Changing a minibinder against an Aureimonas DUF6894 protein

A tryptophan in a loop, just after a pair of glycines, is the most distinctive residue of this site on the DUF6894 domain-containing protein from Aureimonas. Our binder is a helical protein of 84 residues. All structures and binding effects described here are computed, not measured.

Target: MRYFLHLIQTYETVRDPEGSVHPNLADARGEAVDAARQMMSGAVRGGWDISDWAIEIADEHGVILDRLPFSSTLRPAERAASSPSPDADREVAAETNR

Starting binder: SETEEERDRRDSIMYATALIKEKEALERRLKALRAKGGGGSPEDRELEEQIESSKERIEFTEGMPEMREAVAEARKIVAALRAQ

This is the structural model for those sequences.
Amino acid sequence: MRYFLHLIQTYETVRDPEGSVHPNLADARGEAVDAARQMMSGAVRGGWDISDWAIEIADEHGVILDRLPFSSTLRPAERAASSPSPDADREVAAETNR
Amino acid sequence: SETEEERDRRDSIMYATALIKEKEALERRLKALRAKGGGGSPEDRELEEQIESSKERIEFTEGMPEMREAVAEARKIVAALRAQ
Repeated sequence: MRYFLHLIQTYETVRDPEGSVHPNLADARGEAVDAARQMMSGAVRGGWDISDWAIEIADEHGVILDRLPFSSTLRPAERAASSPSPDADREVAAETNR
Repeated sequence: SETEEERDRRDSIMYATALIKEKEALERRLKALRAKGGGGSPEDRELEEQIESSKERIEFTEGMPEMREAVAEARKIVAALRAQ
């Protein structure tokens, strides 16, 4: 099935003129994730934050099937994700030091 | 079917196109602001700063060897869109 990965900016949209063939939406979404991360990687090298951009995934009829914010492709730091609270973390370090 | 290299090229062209279209959108907003008497306002200054920042981004991207061709193609795409 052919999917179109349109790039959504604050003021403009860059339409995908050709699209690409994927077996399903999940595969197309994986491609969108890779594209978003690749674009952000390039922008960060110049000091630019484009995490407020998005990719809209559409079918060949123009129906919007999904919207992928660039920021959603970034994972929070593991330390922030693994700690329930600063107090619990500090208390454990003081007594057990793991 | 599309190879990984063809996909990377297409994504690079889309990214470069996005940078140029964003600059042109900001330029249009500044022109519209000045046409309705907003020249010299805080909004005018903010738009000028954003336009300058967008130019720097395009220049940086064009200076990357792997992106030079994509920026050149993006300029053609944007020029073609203006002709419509």

The binder's first helix lies across target Val14, Met39 and Trp53, with charged contacts at either end, while its second passes target Trp48. Changes always refer to the binder. Each mutant is built on and compared with the reference, the best design so far.

1. Y15W+T17V+R29K alters the first helix, where Tyr15 rests against target Met39, Ile50 and Trp53, Thr17 against target Val14, and Arg29 against target Tyr11. The mutant scores far below the reference and has no reliable placement. An indole may be too large for the tyrosine's space, though the changes cannot be separated.

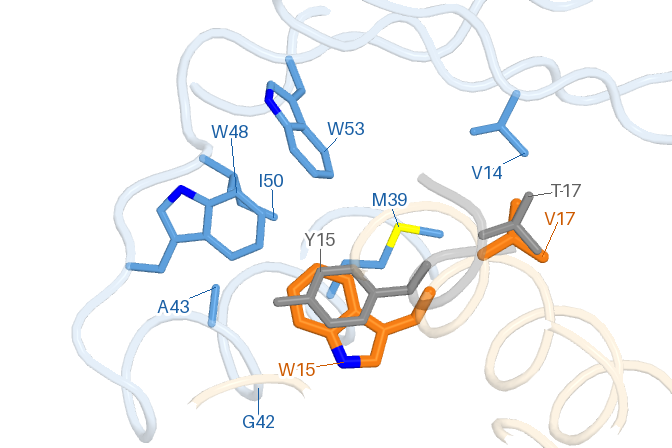
Y15W and T17V near target Val14, Met39 and Trp53, with old side chains gray, new ones orange and target residues blue. Throughout, dashed lines are the polar contacts of just the one model drawn; the text goes by what most predictions agree on, which may be fewer bonds.

2. K21Y+Q50D+R57I replaces Lys21, which pairs with target Glu12 and bonds to the Thr13 backbone, along with Gln50, which grazes target Tyr11, and Arg57, which lies on target Trp48. Predicted affinity decreases sharply. No dependable complex emerges, so the cause stays open.

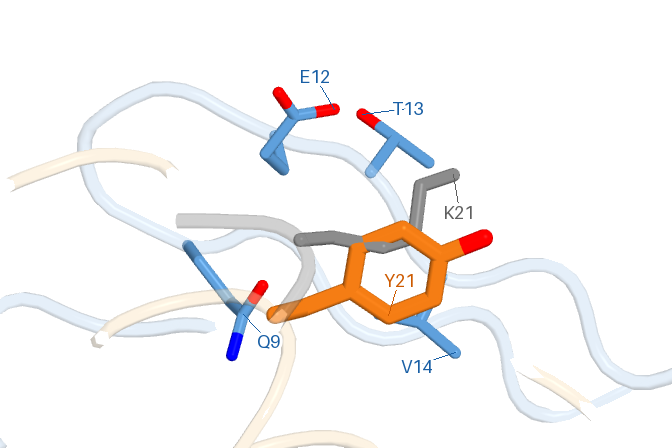
K21Y beside target Gln9, Glu12 and Thr13.

3. In A18I+E22K+R28Q, the original Ala18 and Glu22 both hydrogen-bond to target Gln9, Ala18 through its backbone while also touching target Trp53. Arg28 pairs with target Glu12. The set is predicted to be very damaging, leaving the binding mode uncertain. A branched side chain at 18 could keep the helix from seating.

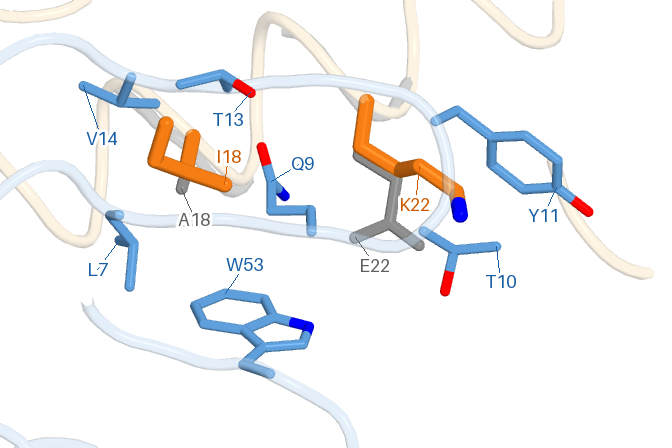
A18I and E22K, overlaid on the earlier pose, near target Gln9 and Trp53.

4. E22A+R29K+S53D changes Glu22, bonded to target Gln9, Arg29, on target Tyr11, and second-helix Ser53, at the edge of target Trp48. It is predicted to be tolerated, without gain, and the reference stays. Ala22 meets Tyr11, Lys29 disengages and Asp53 hydrogen-bonds to Trp48. The Glu22 bond seems dispensable, or at least replaceable.

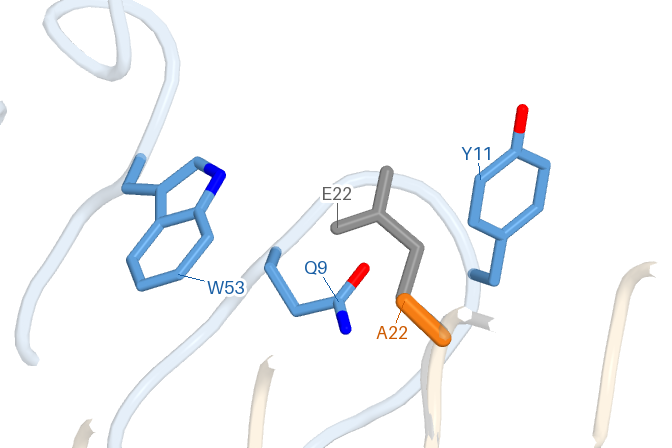
E22A with target Gln9, Tyr11 and Trp53.

5. D11W+G39E+T61L changes Asp11, which sits against target Ala35, and two residues without steady contacts. Predicted affinity increases, and this becomes the reference. Trp11 reaches target Leu5, Ala35, Met39 and Ile55 and hydrogen-bonds to Glu31, although binder Arg10 loses its salt bridge to target Asp16. An indole plausibly suits this greasy pocket and its acidic rim better than a carboxylate, but the change is not tested alone.

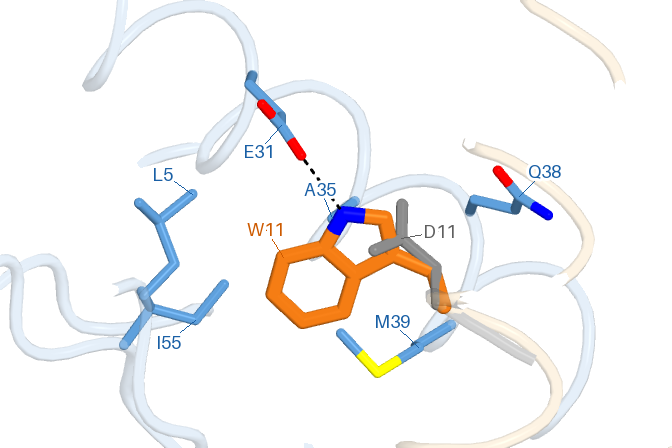
D11W among target Leu5, Glu31, Ala35, Met39 and Ile55.

6. R7A+A18D+S53D involves Arg7, on target Glu31, Ala18, against target Gln9 and Trp53, and Ser53, near target Trp48. The mutant is predicted to bind much worse and finds no convincing pose. Since S53D appeared in a tolerated mutant, suspicion falls on burying a charge at 18 or removing the arginine.

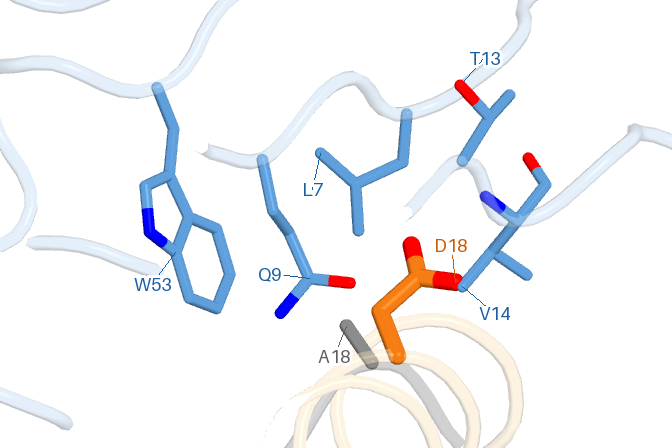
A18D, overlaid on the earlier pose, near target Leu7, Gln9 and Trp53.

7. K21N+L47E+F60Y replaces Lys21, at target Glu12 and Thr13, the noncontacting Leu47, and Phe60, on target Arg45, Gly46 and Trp48. It scores above the reference and takes its place. Asn21 hydrogen-bonds to target Gln9, Tyr60 keeps only Gly46, and binder Arg10 regains target Asp16. A short amide may let the helix settle differently, though the credit belongs to the set.

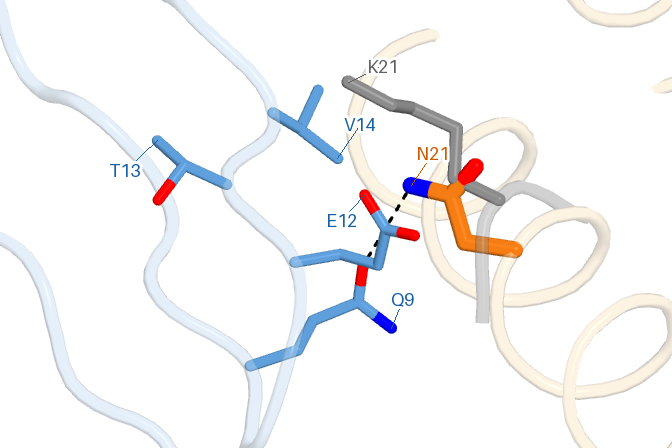
K21N between target Gln9, Glu12 and Val14.

8. M14L+R57M+Y60W changes Met14, across target Val14 and Asp16, and Arg57 and Tyr60, which respectively bond to the backbone of target Gly46 and rest on it. We expect a much weaker binder. Leu14 misses Asp16, as does binder Arg10, while Met57 and Trp60 lie along the target's Arg45–Trp48 stretch without the backbone bond. That packing apparently cannot offset the losses.

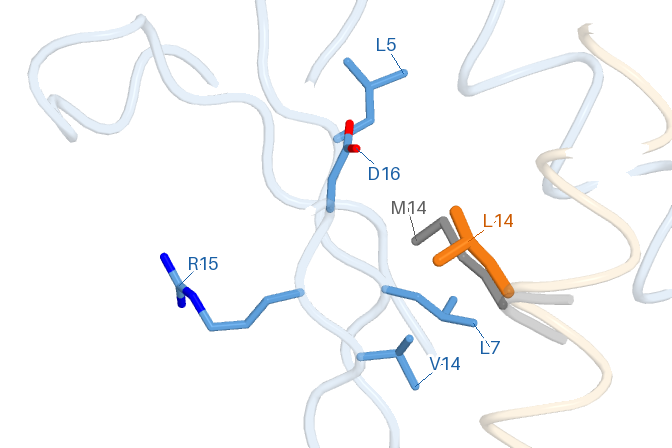
M14L near target Leu7, Val14 and Asp16.

9. Y15K+E22R+R57H replaces Tyr15, on target Met39 and Trp53, Glu22, touching target Gln9, Trp48 and Trp53, and Arg57, bonded to target Gly46. Predicted affinity decreases. Lys15 makes no lasting contact, Arg22 keeps only Trp48, and His57 packs without the bond. Lysine is probably a poor substitute for a ring on this hydrophobic patch.

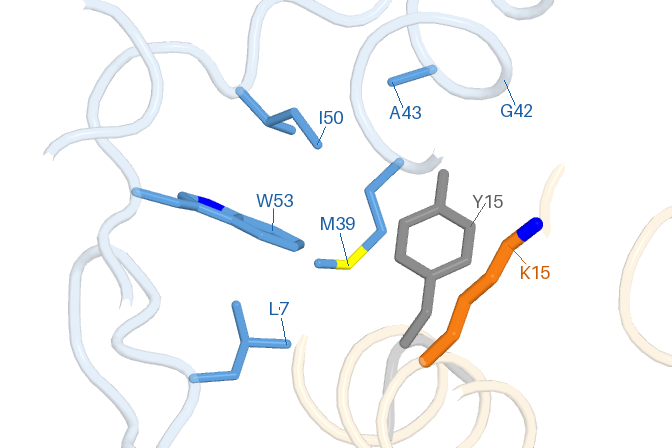
Y15K near target Met39, Ile50 and Trp53.

10. R10N+A18K+N21H alters Arg10, paired with target Asp16 and Glu31, and Ala18 and Asn21, both bonded to target Gln9. The prediction is severely damaging for this set, with no trustworthy pose. Lysine in the alanine's close quarters is one plausible cause.

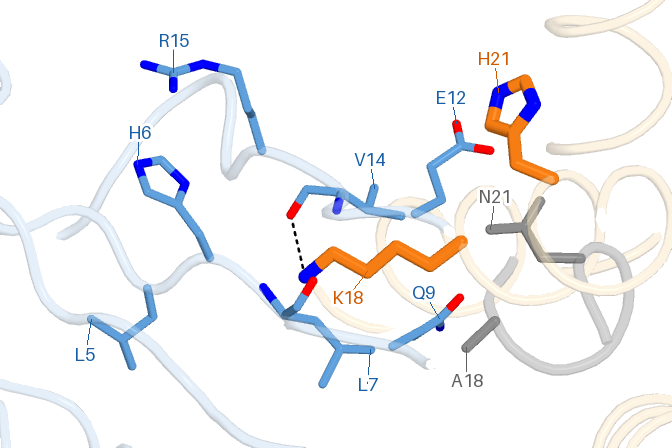
A18K and N21H near target Leu7, Gln9 and Glu12.

11. R10L+L19S+M64L changes the same Arg10, plus Leu19, on target Trp48, and loop residue Met64, on target Arg45. This mutant scores far below the reference and cannot be placed with confidence. Putting a hydrocarbon among acids and a hydroxyl against an indole may both cost something.

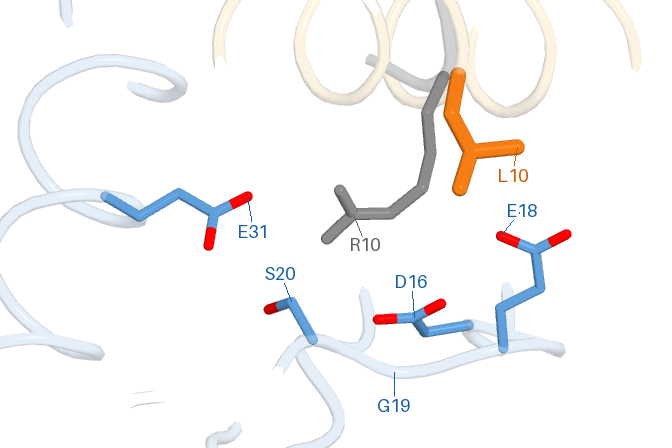
R10L near target Asp16, Glu18 and Glu31.

12. N21K+R57H+I58L replaces Asn21, bonded to target Gln9, Arg57, bonded to target Gly46, and Ile58, on target Trp48. It is predicted to bind worse. His57 and Leu58 preserve those contacts and Lys21 recovers target Glu12, but binder Arg10 loses target Asp16. Lys21 may favor a seating that shortchanges the helix's other end.

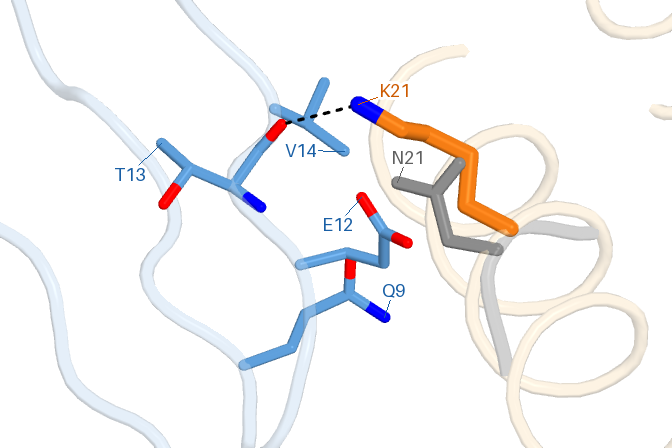
N21K beside target Gln9, Glu12 and Thr13.

13. E2D+L19Q+I58T changes Glu2, close to the like charges of target Glu18 and Glu31, and Leu19 and Ile58, both on target Trp48. Predicted affinity decreases steeply. Asp2 remains near Glu31, and neither Gln19 nor Thr58 holds Trp48, suggesting that the indole needs nonpolar neighbors.

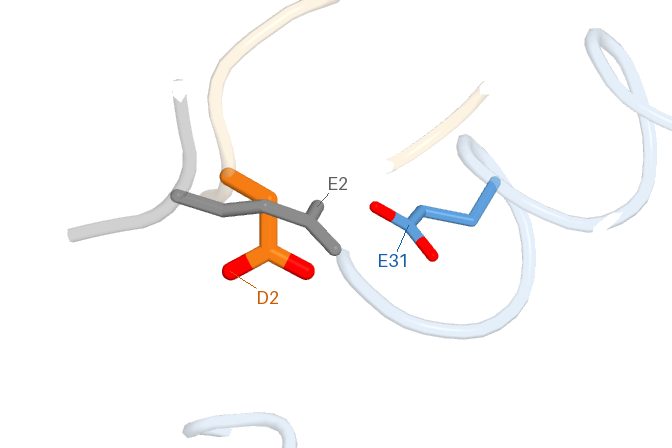
E2D near target Glu31, with the old binder overlaid on the new pose.

14. R10Q+T17L+N21H alters Arg10, paired with target Asp16 and Glu31, Thr17, on target Val14, and Asn21, at target Gln9. It scores level with the reference, which stays. The pose shifts: Gln10 bonds to target Glu18, Leu17 keeps Val14, and His21 touches target Glu12. Binder Arg7 takes over Asp16, perhaps compensating for Arg10.

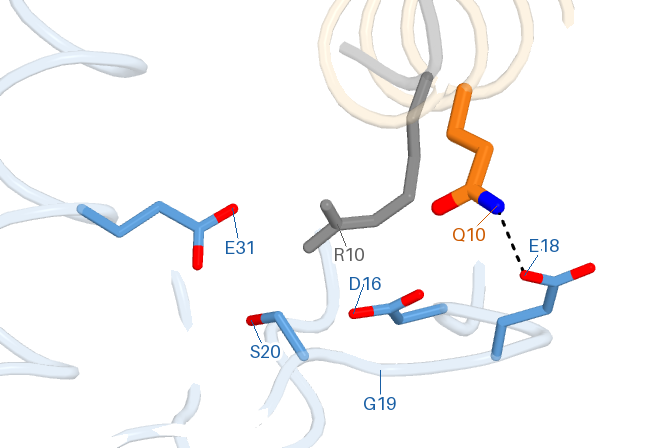
R10Q near target Asp16, Glu18 and Glu31.

15. A18S+E22I+R28K replaces Ala18 and Glu22, both at target Gln9 and Trp53, and Arg28, paired with target Glu12. The mutant is expected to be a far weaker binder. Ser18 retains both partners, Ile22 meets target Gln9 and Tyr11, and Lys28 disengages. Binder Leu19 moves from target Trp48 to Trp53, but these contacts hardly explain so large a loss.

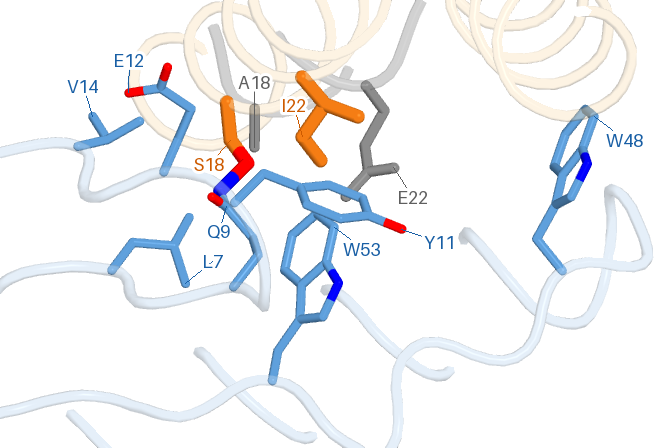
A18S and E22I near target Gln9, Tyr11 and Trp53.

16. R10N+Y15N+R57K changes Arg10, between target Asp16 and Glu31, Tyr15, on target Met39 and Trp53, and Arg57, at target Gly46. It scores below the reference. Asn10 bonds to Asp16, binder Arg7 again steps in, and Lys57 bonds to the target Gly47 backbone. Asn15 loses Trp53, which may be the harder loss to repair.

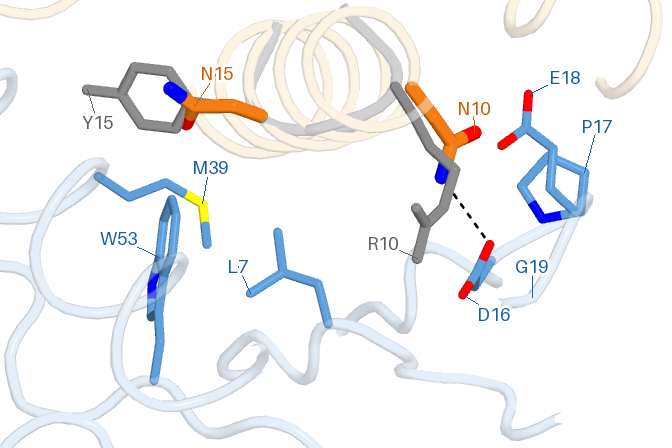
R10N and Y15N near target Asp16, Glu18, Met39 and Trp53.

17. E2R+R7D+A18M replaces Glu2, near target Glu18, Arg7, paired with target Glu31, and Ala18, against target Gln9 and Trp53. Much worse binding is predicted. Arg2 pairs with Glu18 and Met18 also reaches target Leu7 and Val14, but Asp7 faces Glu31's like charge. Repulsion, crowding at 18, or both could be responsible.

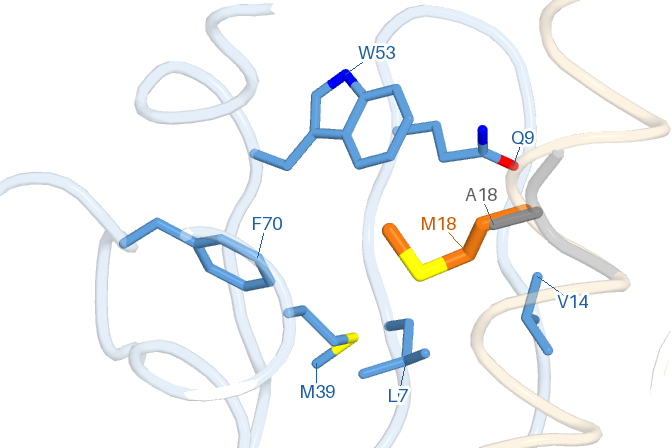
A18M among target Leu7, Gln9, Val14 and Trp53.

18. L19M+S54D+R68K changes Leu19, on target Trp48, and two residues with no stable target contact. The set is predicted to be advantageous and becomes the reference. Met19 stays on Trp48, binder Tyr15 bonds to the target Ala43 backbone, and binder Leu61 meets target Arg45, while Arg28 releases target Glu12. Flexible methionine may ease the fit, though the contacts do not establish that.

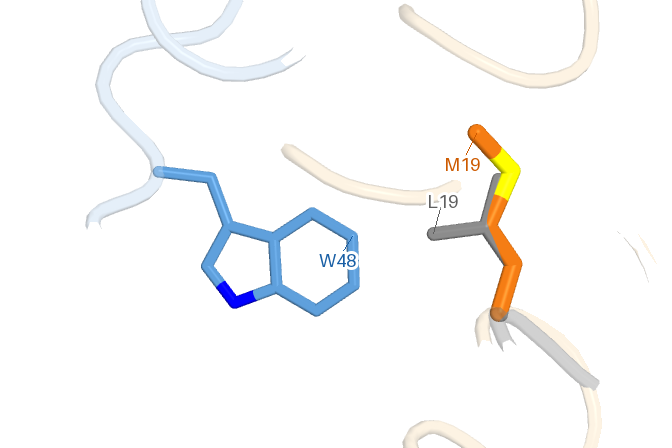
L19M beside target Trp48.

19. A18Q+I58V+Y60I alters Ala18, at target Gln9 and Trp53, Ile58, on target Trp48, and Tyr60, on target Gly46. It scores far below the reference. Gln18 spreads onto target Leu7 and Val14 but loses the backbone bond, Val58 keeps Trp48, and Ile60 only brushes Gly46. Binder Asn21 and Arg57 also lose their hydrogen bonds, as though the helices were pushed out of place.

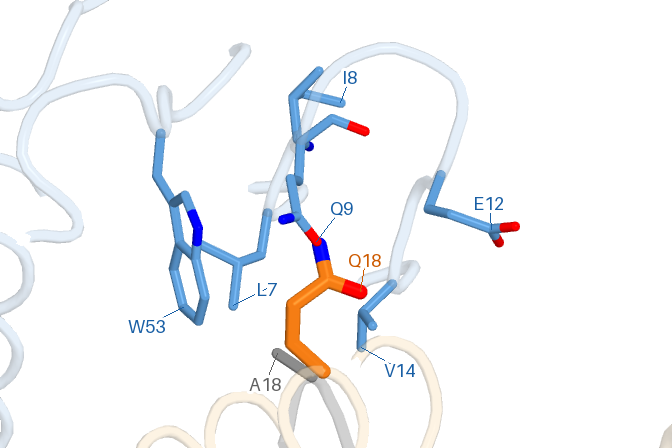
A18Q among target Leu7, Gln9, Val14 and Trp53.

The best design is mutant 18, carrying D11W+L19M+K21N+G39E+L47E+S54D+F60Y+T61L+R68K. It is expected to be a much stronger binder than the start, and its interface is predicted with confidence.

Final binder: SETEEERDRRWSIMYATAMINEKEALERRLKALRAKGGEGSPEDREEEEQIESDKERIEYLEGMPEMKEAVAEARKIVAALRAQ

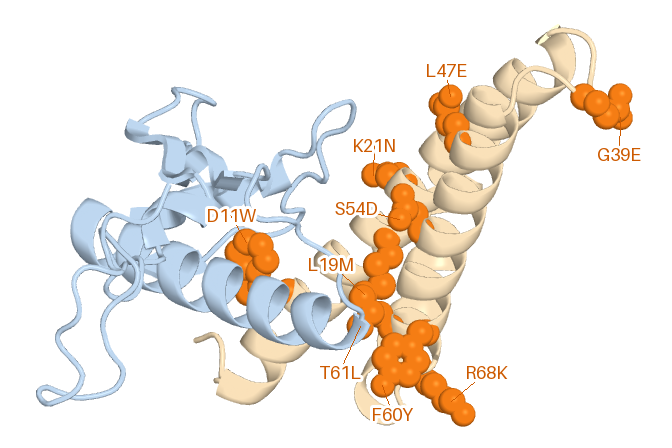
The final complex, with the target pale blue, the binder pale orange and side chains that differ from the start as orange spheres.

Although no change is tested alone, the predictions favor a hydrophobic center: tryptophan at binder position 11, in the pocket of target Leu5, Ala35, Met39 and Ile55, tyrosine at 15 over target Met39 and Trp53, and methionine at 14 across target Val14. They favor nonpolar residues around target Trp48, namely Met19, Ile58 and Leu61, with Arg57 and an aromatic residue at 60 beside target Gly46. At the edges, they favor asparagine at 21 for target Gln9, and arginine at 7 and 10 for target Asp16 and Glu31, though Arg10 can be spared in a shifted pose.

The predictions argue against polar residues at 19 and 58, an acid at 7, and replacing Tyr15. Most consistently, they favor keeping alanine at 18: every mutant that changes it, even to serine, is predicted to bind far worse.